Q: What is the target, and where does the binder sit on it?

A: The target is a bacterial response regulator, or possibly one domain of it. The binder, a nanobody, lies across a surface formed by helices, a beta strand and adjoining loops.

Q: Here is the target sequence: MAVDDSLITLKKIELLFQELNCEVTYQARTGREAVSAYATVRPDIVSMDISMPDMDGIEATKRIIKIDPKALIIMVTSHGQEQMVMDAIAAGAKGYVLKPVKQEKLQQVVNGIVKKYLSA

And here is the starting nanobody: QVQLVESGGGVVQAGGSLRLSCAASGSTFPIHFMAWYRQAPGNVRRLVAAIFMESGRTNYEDSVRGRFTISRDNAENTVSLQMNSLKPEDTAIYYCNVFEGPSGDYTGVLSWGQGTQVTVSS

This is the structural model for those sequences.
């Protein structure tokens, strides 16, 4: 699942995940849409932007973690402030990628998440 | 695969002191920061203190400022939290975390410890 209020960013994220042999099965444009869709979509990984109208990505992360404590959420955002990273971690995020999103950065975080949380 | 070993929790009377320790092992990337969070029953997990491993810069929650001190040992990838003048409201499960990543920006992956109970009795 990819979550961002920008259609251009959602398209870029979709293409980057395809290069990693990952399919984006759902695109949400708000945090509230992402929370509402999570249980039905059952994504392996969520790419979550922080700054969105209606519900921000930190609040959306908190709600998704309440639905599924094992949810694997990567923050993908332009916010690089130390306090924002700490707040995202407290909300339950498992990874953080600072924009602009490049394939090598996304690959490293995705591979780290897969190795740590999806390898049994 | 990074593993976190937390120690130093327990039961102490109000006004007492405890020292928490957390050692990170098995990290394959540089560690950007290590932190302590706490979660009281029925509440969300909140930041207590963080230390950035390269700069040594610290960040504290207002309620612990002046009472708690976070310190680091970069050679051992260990962080400690010295907790002084403990109050009953400091009672919580204390979680260590580590944020590691391959670059100088905040791109990376985090790991949490299992938590250690701190109980402050009056």
């Amino acid at each position: 699942m990819a979550v961002d209020d920008s259609l251009i960013t959602l398209k870029k994220i979709e293409l980057l995940f395809q290069e990693l042999n990952c399919e984006v099965t759902y695109q949400a444009r708000t945090g509230r849409e992402a929370v509402s869709a999570y249980a039905t979509v059952r994504p392996d990984i969520v790419s979550m932007d922080i700054s969105m109208p209606d519900m921000d990505g930190i609040e959306a992360t908190k709600r998704i973690i309440k639905i599924d404590p094992k949810a694997l959420i990567i923050m993908v955002t332009s916010h690089g402030q130390e306090q924002m990273v700490m707040d995202a971690i407290a909300a339950g995020a498992k990874g953080y990628v600072l924009k602009p999103v490049k394939q090598e950065k996304l690959q490293q975080v995705v591979n780290g998440i897969v190795k740590k949380y999806l390898s049994a | 695969q990074v593993q976190l070993v937390e120690s130093g929790g327990g039961v102490v009377q109000a006004g007492g002191s405890l020292r928490l320790s957390c050692a990170a092992s098995g990290s394959t990337f540089p560690i950007h920061f290590m932190a302590w969070y706490r979660q009281a029953p029925g509440n969300v997990r909140r930041l207590v203190a963080a230390i950035f491993m390269e700069s040594g810069r610290t960040n504290y929650e207002d309620s612990v400022r002046g009472r708690f001190t976070i310190s680091r040992d970069n050679a051992e990838n260990t962080v400690s939290l010295q907790m002084n003048s403990l109050k009953p409201e400091d009672t919580a499960i204390y979680y260590c975390n580590v944020f590691e990543g391959p670059s100088g920006d905040y791109t990376g992956v985090l790991s949490w410890g299992q938590g250690t109970q701190v109980t402050v009795s009056s």

How are variants compared?

A: Each is compared with the template, the best design up to that point. Structures and outcomes are computed, not measured, so every shift in binding reflects how a prediction rates that variant's interface. Residues are numbered sequentially along each chain, not by an antibody scheme.

Q: What does S111Y in CDR3 do?

A: It is predicted to leave binding about the same. The binder's Ser111 only grazes target Lys116 and Tyr117. Tyrosine rests against that lysine, but elsewhere binder Leu47 loses contact with target Met86. The starting design remains the template.

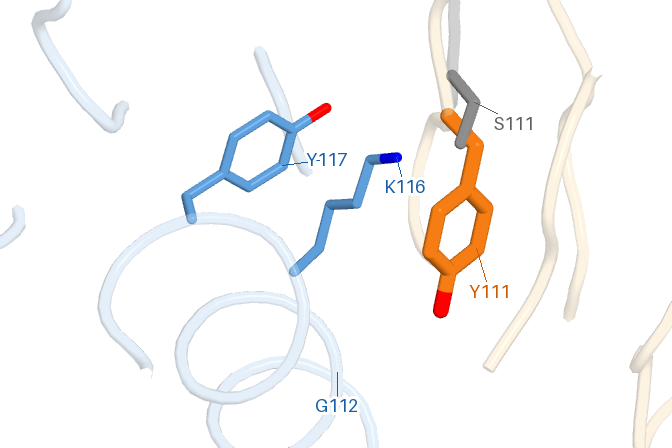
S111Y beside target Gly112, Lys116 and Tyr117, with the old side chain gray, the new one orange and target residues blue. Here and below, any dashes link polar atoms that lie close in one sampled model; the text follows the consensus of the predictions, so the two can differ.

Q: And F52G, in CDR2?

A: Predicted binding hardly moves, and the change is not kept. Binder Phe52 lies against target Glu82 and Met86, which glycine scarcely reaches. Other contacts come and go, and gains such as binder Phe33 meeting target Glu82 may offset the missing ring.

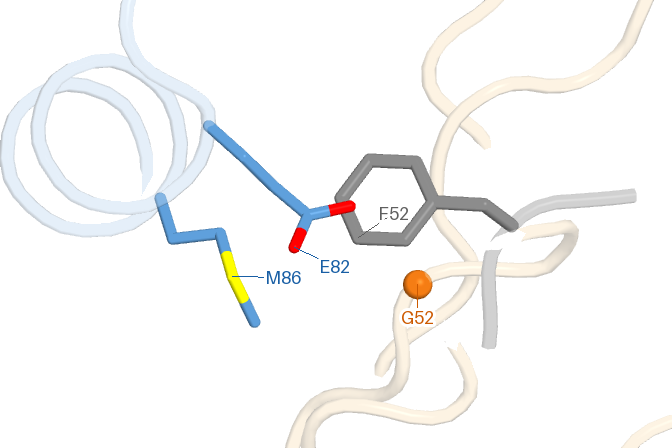
F52G with target Glu82 and Met86.

Q: What about F52I?

A: This too is predicted to be about neutral, so Phe52 stays. Isoleucine keeps the contact with target Glu82 and gives up Met86. Together with the glycine variant, that suggests the aromatic ring contributes little here.

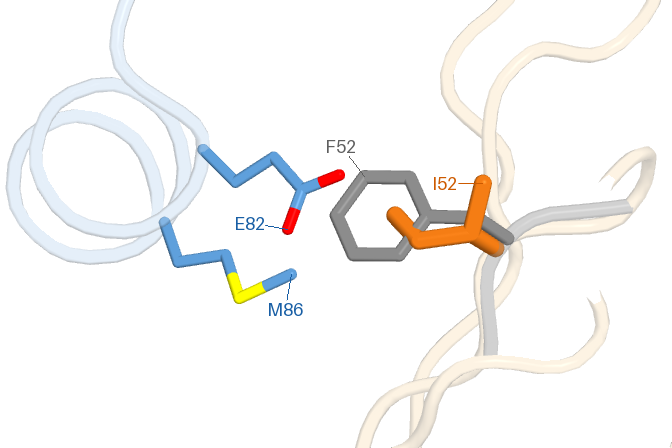
F52I next to target Glu82 and Met86.

Q: How does G108I in CDR3 fare?

A: It is predicted to diminish binding and is dropped. Binder Gly108 forms a backbone hydrogen bond with Tyr96 in the target's strand. The isoleucine variant cannot be placed reliably, so its contacts are unknown, but there may be little room for a side chain where the backbones meet.

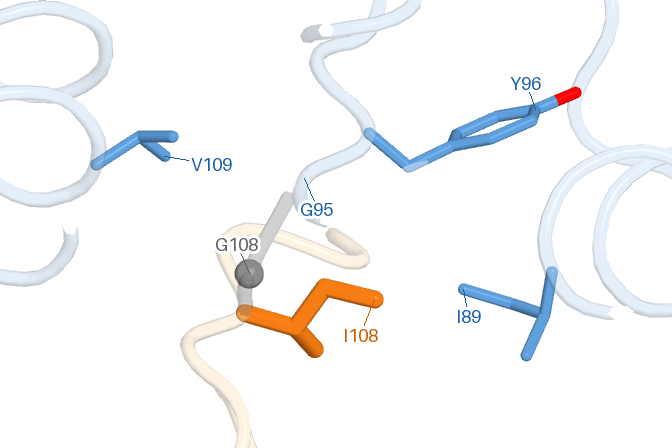
G108I among target Ile89, Gly95, Tyr96 and Val109.

Q: What happens with T107I/L110F, both in CDR3?

A: The pair makes no real difference to predicted binding and is set aside. Binder Ile107 still touches target Val97 and Lys105 but lacks threonine's hydrogen bond to the backbone of target Leu98. Binder Phe110 keeps leucine's contacts with target Ile89 and Lys94 and spreads onto Val85, Ala93, Gly95 and Tyr96, while the hydrogen bond to Tyr117 disappears. Gains and losses may cancel.

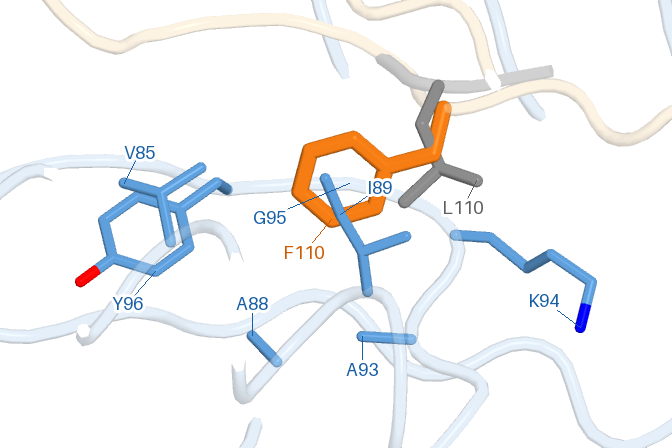
L110F with target Val85, Ile89 and Ala93 through Tyr96.

Q: What about D105T/Y106R in the same loop?

A: Together they are predicted to diminish binding, so neither is kept. Binder Asp105 touches target Leu98 and forms a salt bridge with Lys105, while binder Tyr106 lies against target Gly80, Glu82 and Val85, hydrogen-bonding to the glutamate. The variant has no dependable modelled position. Losing either set of contacts could be responsible.

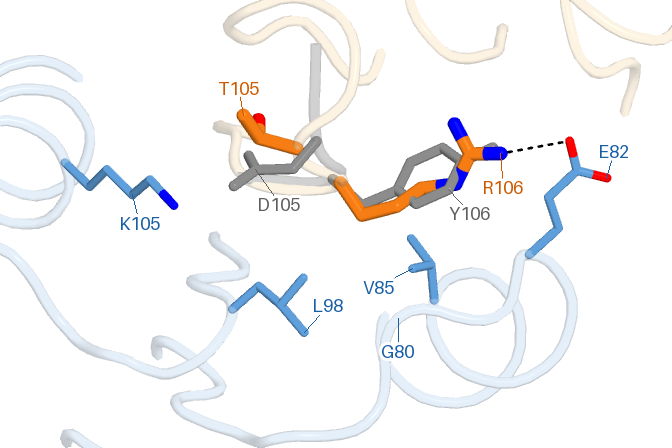
D105T/Y106R with target Gly80, Glu82, Val85, Leu98 and Lys105.

Q: And L110I?

A: That is predicted to boost binding greatly, and the variant becomes the template. Like leucine, binder Ile110 sits against target Ile89 and Lys94, with its backbone hydrogen-bonded to Lys94 and Tyr117. It also reaches target Ala93 and Gly95, although binder Tyr106 loses its hydrogen bond to target Glu82. Isoleucine branches close to the backbone and favors an extended chain, which may suit the spot where the target's loop enters its strand.

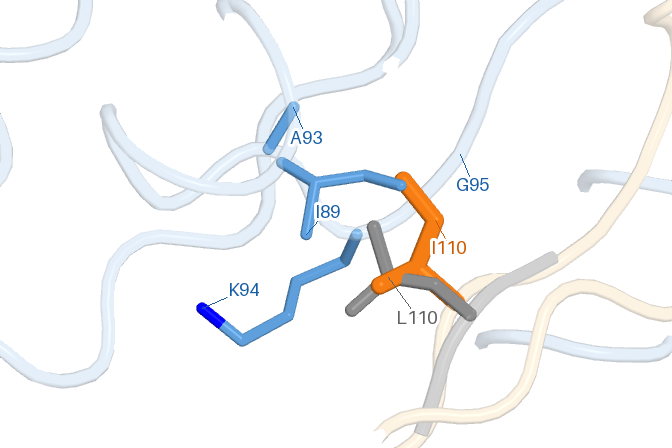
L110I beside target Ile89, Ala93, Lys94 and Gly95.

Q: What does G108N do?

A: It is predicted to diminish binding sharply, and glycine stays. The variant's placement is too uncertain to say whether the backbone bond to target Tyr96 survives. Since both a polar and a hydrophobic replacement do poorly, the position probably depends on glycine's small size or backbone flexibility.

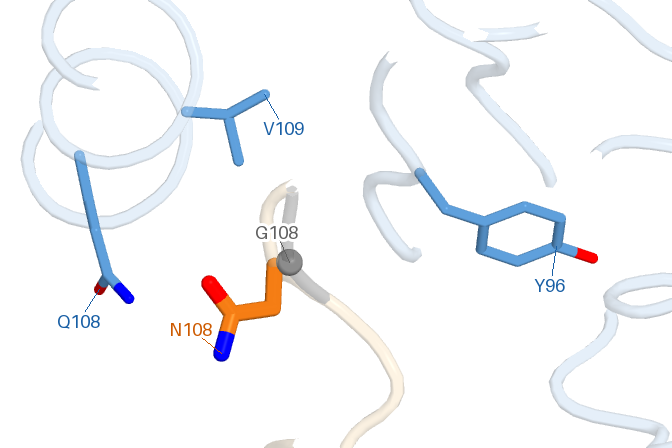
G108N near target Tyr96, Gln108 and Val109.

Q: How about N97V, at the base of CDR3?

A: This change is predicted to boost binding and joins the template. Binder Asn97 only brushes target Ile89, whereas valine settles against it, plausibly a better partner for that hydrophobic side chain. Binder Ser111 also gains contact with target Lys116.

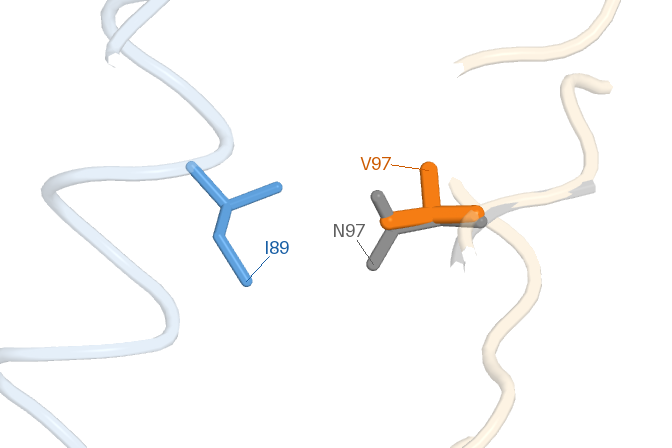
N97V with target Ile89.

Q: And D105S?

A: Serine is predicted to diminish binding, so the template keeps aspartate. Binder Asp105 touches target Leu98 and pairs with the positive charge of target Lys105; the shorter, neutral serine makes no lasting contact. Binder Val109 also loses touch with target Gly112. Aspartate's charge, reach or both appear useful.

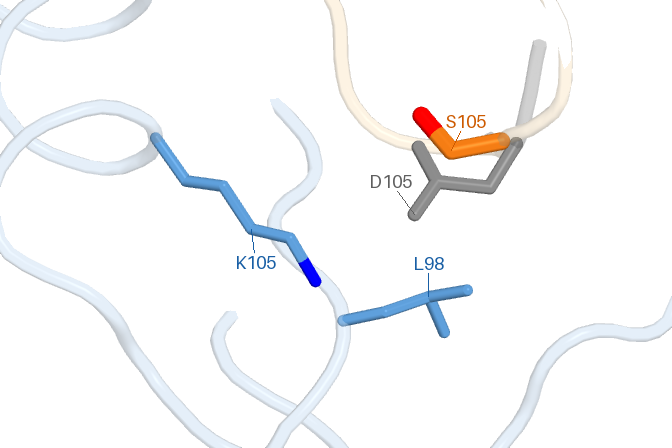
D105S beside target Leu98 and Lys105.

Q: What comes of F33H/P102G, in CDR1 and CDR3?

A: A steep fall in binding is predicted, and both are discarded. Binder Phe33 covers target Met86 and Ile89, but the more polar histidine keeps only Met86. Glycine gives up binder Pro102's contact with target Gln108 and may loosen the loop. Binder Val97, Asp105 and Ser111 lose contacts too, and the blame cannot be divided between the two changes.

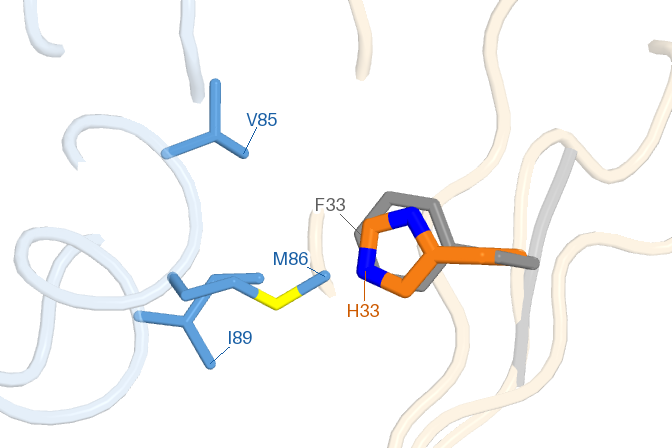
F33H with target Val85, Met86 and Ile89.

Q: What about H32F/V109L, in those same two loops?

A: The combination is predicted to boost binding and becomes the template. Binder position 32 makes no stable target contact with either side chain. Binder Leu109 keeps valine's contacts with target Val109 and Gly112 and extends to Ile113 on the same helix. Elsewhere, binder Ser103 and Tyr106 gain hydrogen bonds to target Lys105 and Glu82 respectively, while binder Val97 eases away from target Ile89. Leucine's longer reach is a plausible explanation, but an indirect effect of Phe32 cannot be excluded.

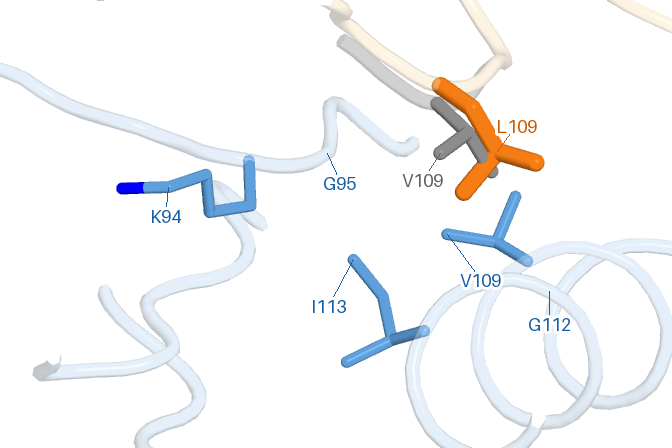
V109L among target Lys94, Gly95, Val109, Gly112 and Ile113.

Q: How does I110F fare?

A: It is predicted to diminish binding and is not adopted. Phenylalanine retains isoleucine's contacts and adds target Val85 and Tyr96, while binder Tyr106 loses its hydrogen bond to target Glu82. Touching more residues need not mean a better fit, and the ring may disturb its neighbors.

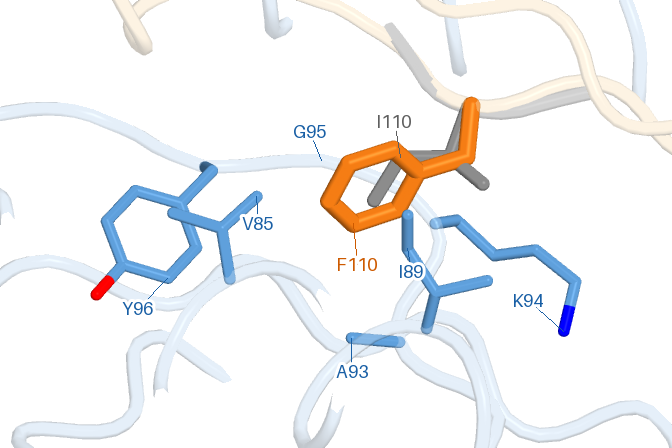
I110F with target Val85, Ile89 and Ala93 through Tyr96.

Q: And V97N/L109N?

A: These are predicted to diminish binding markedly, so the template stands. Binder position 97 only skims target Ile89 before and after. Binder Asn109 touches target Val109 and hydrogen-bonds to its backbone, but loses leucine's contacts with Gly112 and Ile113. A polar amide probably suits this hydrophobic patch poorly, though the variant also undoes the earlier favorable N97V.

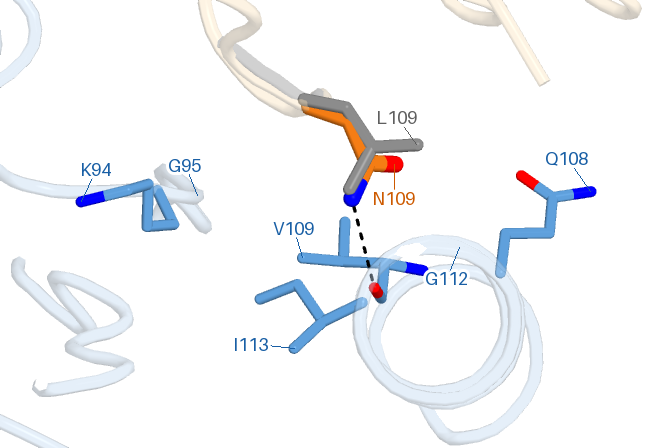
L109N near target Gln108, Val109, Gly112 and Ile113.

Q: What does I110Y do?

A: Predicted binding drops a long way, and isoleucine stays. Tyrosine touches the same target residues and keeps the backbone bond to Lys94, so its own contacts do not explain the result. Among other shifts, binder Leu109 loses target Val109 and binder Ser103 loses its hydrogen bond to target Lys105, hinting that the bulky ring displaces CDR3.

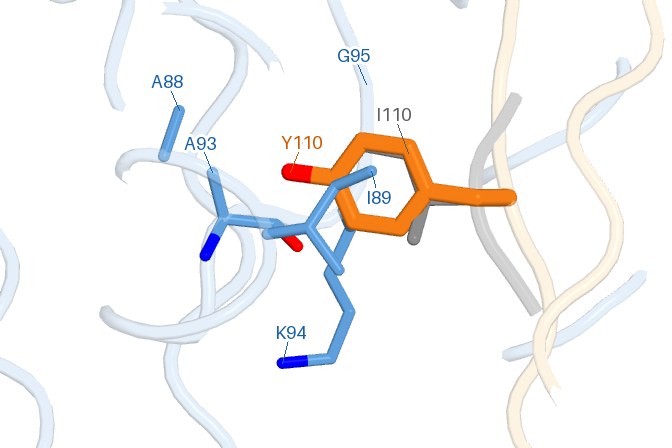
I110Y beside target Ala88, Ile89, Ala93, Lys94 and Gly95.

Q: What about I110Q?

A: Glutamine is predicted to diminish binding and is left out. It keeps target Ile89 and Lys94, reaches Tyr96 and hydrogen-bonds to the backbone of Ala93, but no longer fits snugly against Ala93 and Gly95. Binder Gln1, Phe29 and Ser103 lose contacts as well. The new hydrogen bond may not repay the cost of burying a polar group.

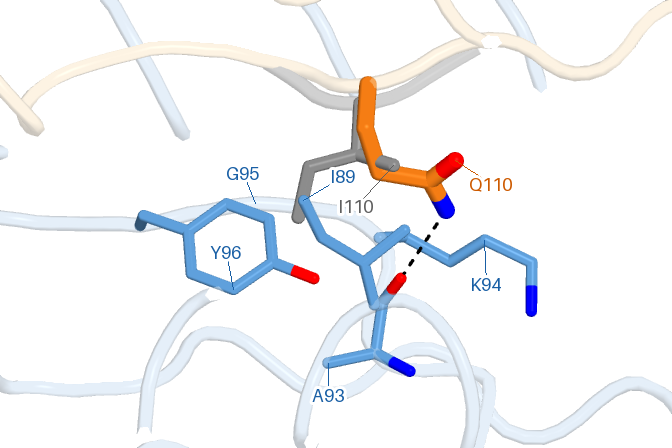
I110Q with target Ile89 and Ala93 through Tyr96.

Q: And F99V/I110L, in CDR3?

A: This pair is predicted to diminish binding greatly, and neither change is kept. Binder Phe99 rests on target Tyr96, whereas the smaller valine loses that aromatic contact and merely grazes Ile89. Binder Leu110 keeps target Ile89, Lys94 and Gly95 but loses Ala93, and several hydrogen bonds vanish elsewhere. Leucine has already fared much worse than isoleucine here, so the separate cost of F99V is unknown.

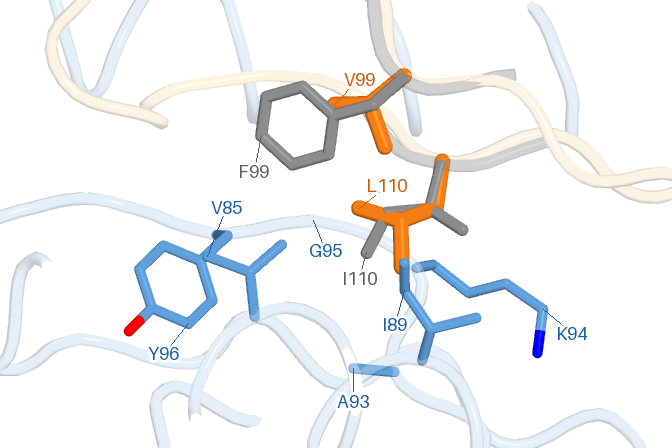
F99V/I110L among target Val85, Ile89 and Ala93 through Tyr96.

Q: Which design is best overall?

A: The one carrying H32F/N97V/V109L/L110I. It is predicted to bind far better than the starting nanobody, and its interface is modelled with confidence.

Its sequence is: QVQLVESGGGVVQAGGSLRLSCAASGSTFPIFFMAWYRQAPGNVRRLVAAIFMESGRTNYEDSVRGRFTISRDNAENTVSLQMNSLKPEDTAIYYCVVFEGPSGDYTGLISWGQGTQVTVSS

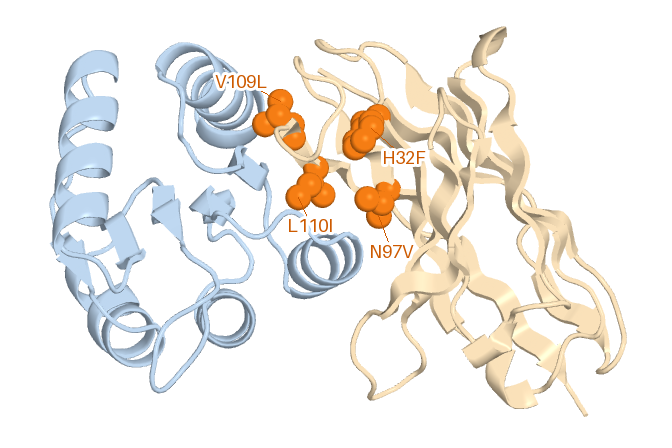
The whole final complex, with the target pale blue, the binder pale orange and the side chains that differ from the start as orange spheres.

Q: What does this target want from a binder?

A: The predictions favor a CDR3 that runs along the target's strand, with binder Gly108 and Ile110 making backbone hydrogen bonds to target Tyr96 and Lys94. Isoleucine at binder position 110, against target Ile89 and Ala93 through Gly95, is the clearest preference. They also favor valine over asparagine at binder position 97, and aspartate over serine at 105, near target Leu98 and Lys105. Binder Leu109 against the helix, Phe33 over target Met86 and Ile89, Phe99 on target Tyr96, and binder Pro102 and Tyr106 all look useful, though that evidence comes from paired changes. Binder positions 52 and 111 tolerate the replacements tried.

The predictions argue against adding a side chain at binder position 108, putting leucine, an aromatic ring or glutamine at 110, and probably placing a polar residue at 109. Around this strand they favor well-fitted aliphatic side chains over extra bulk or an extra side-chain hydrogen bond.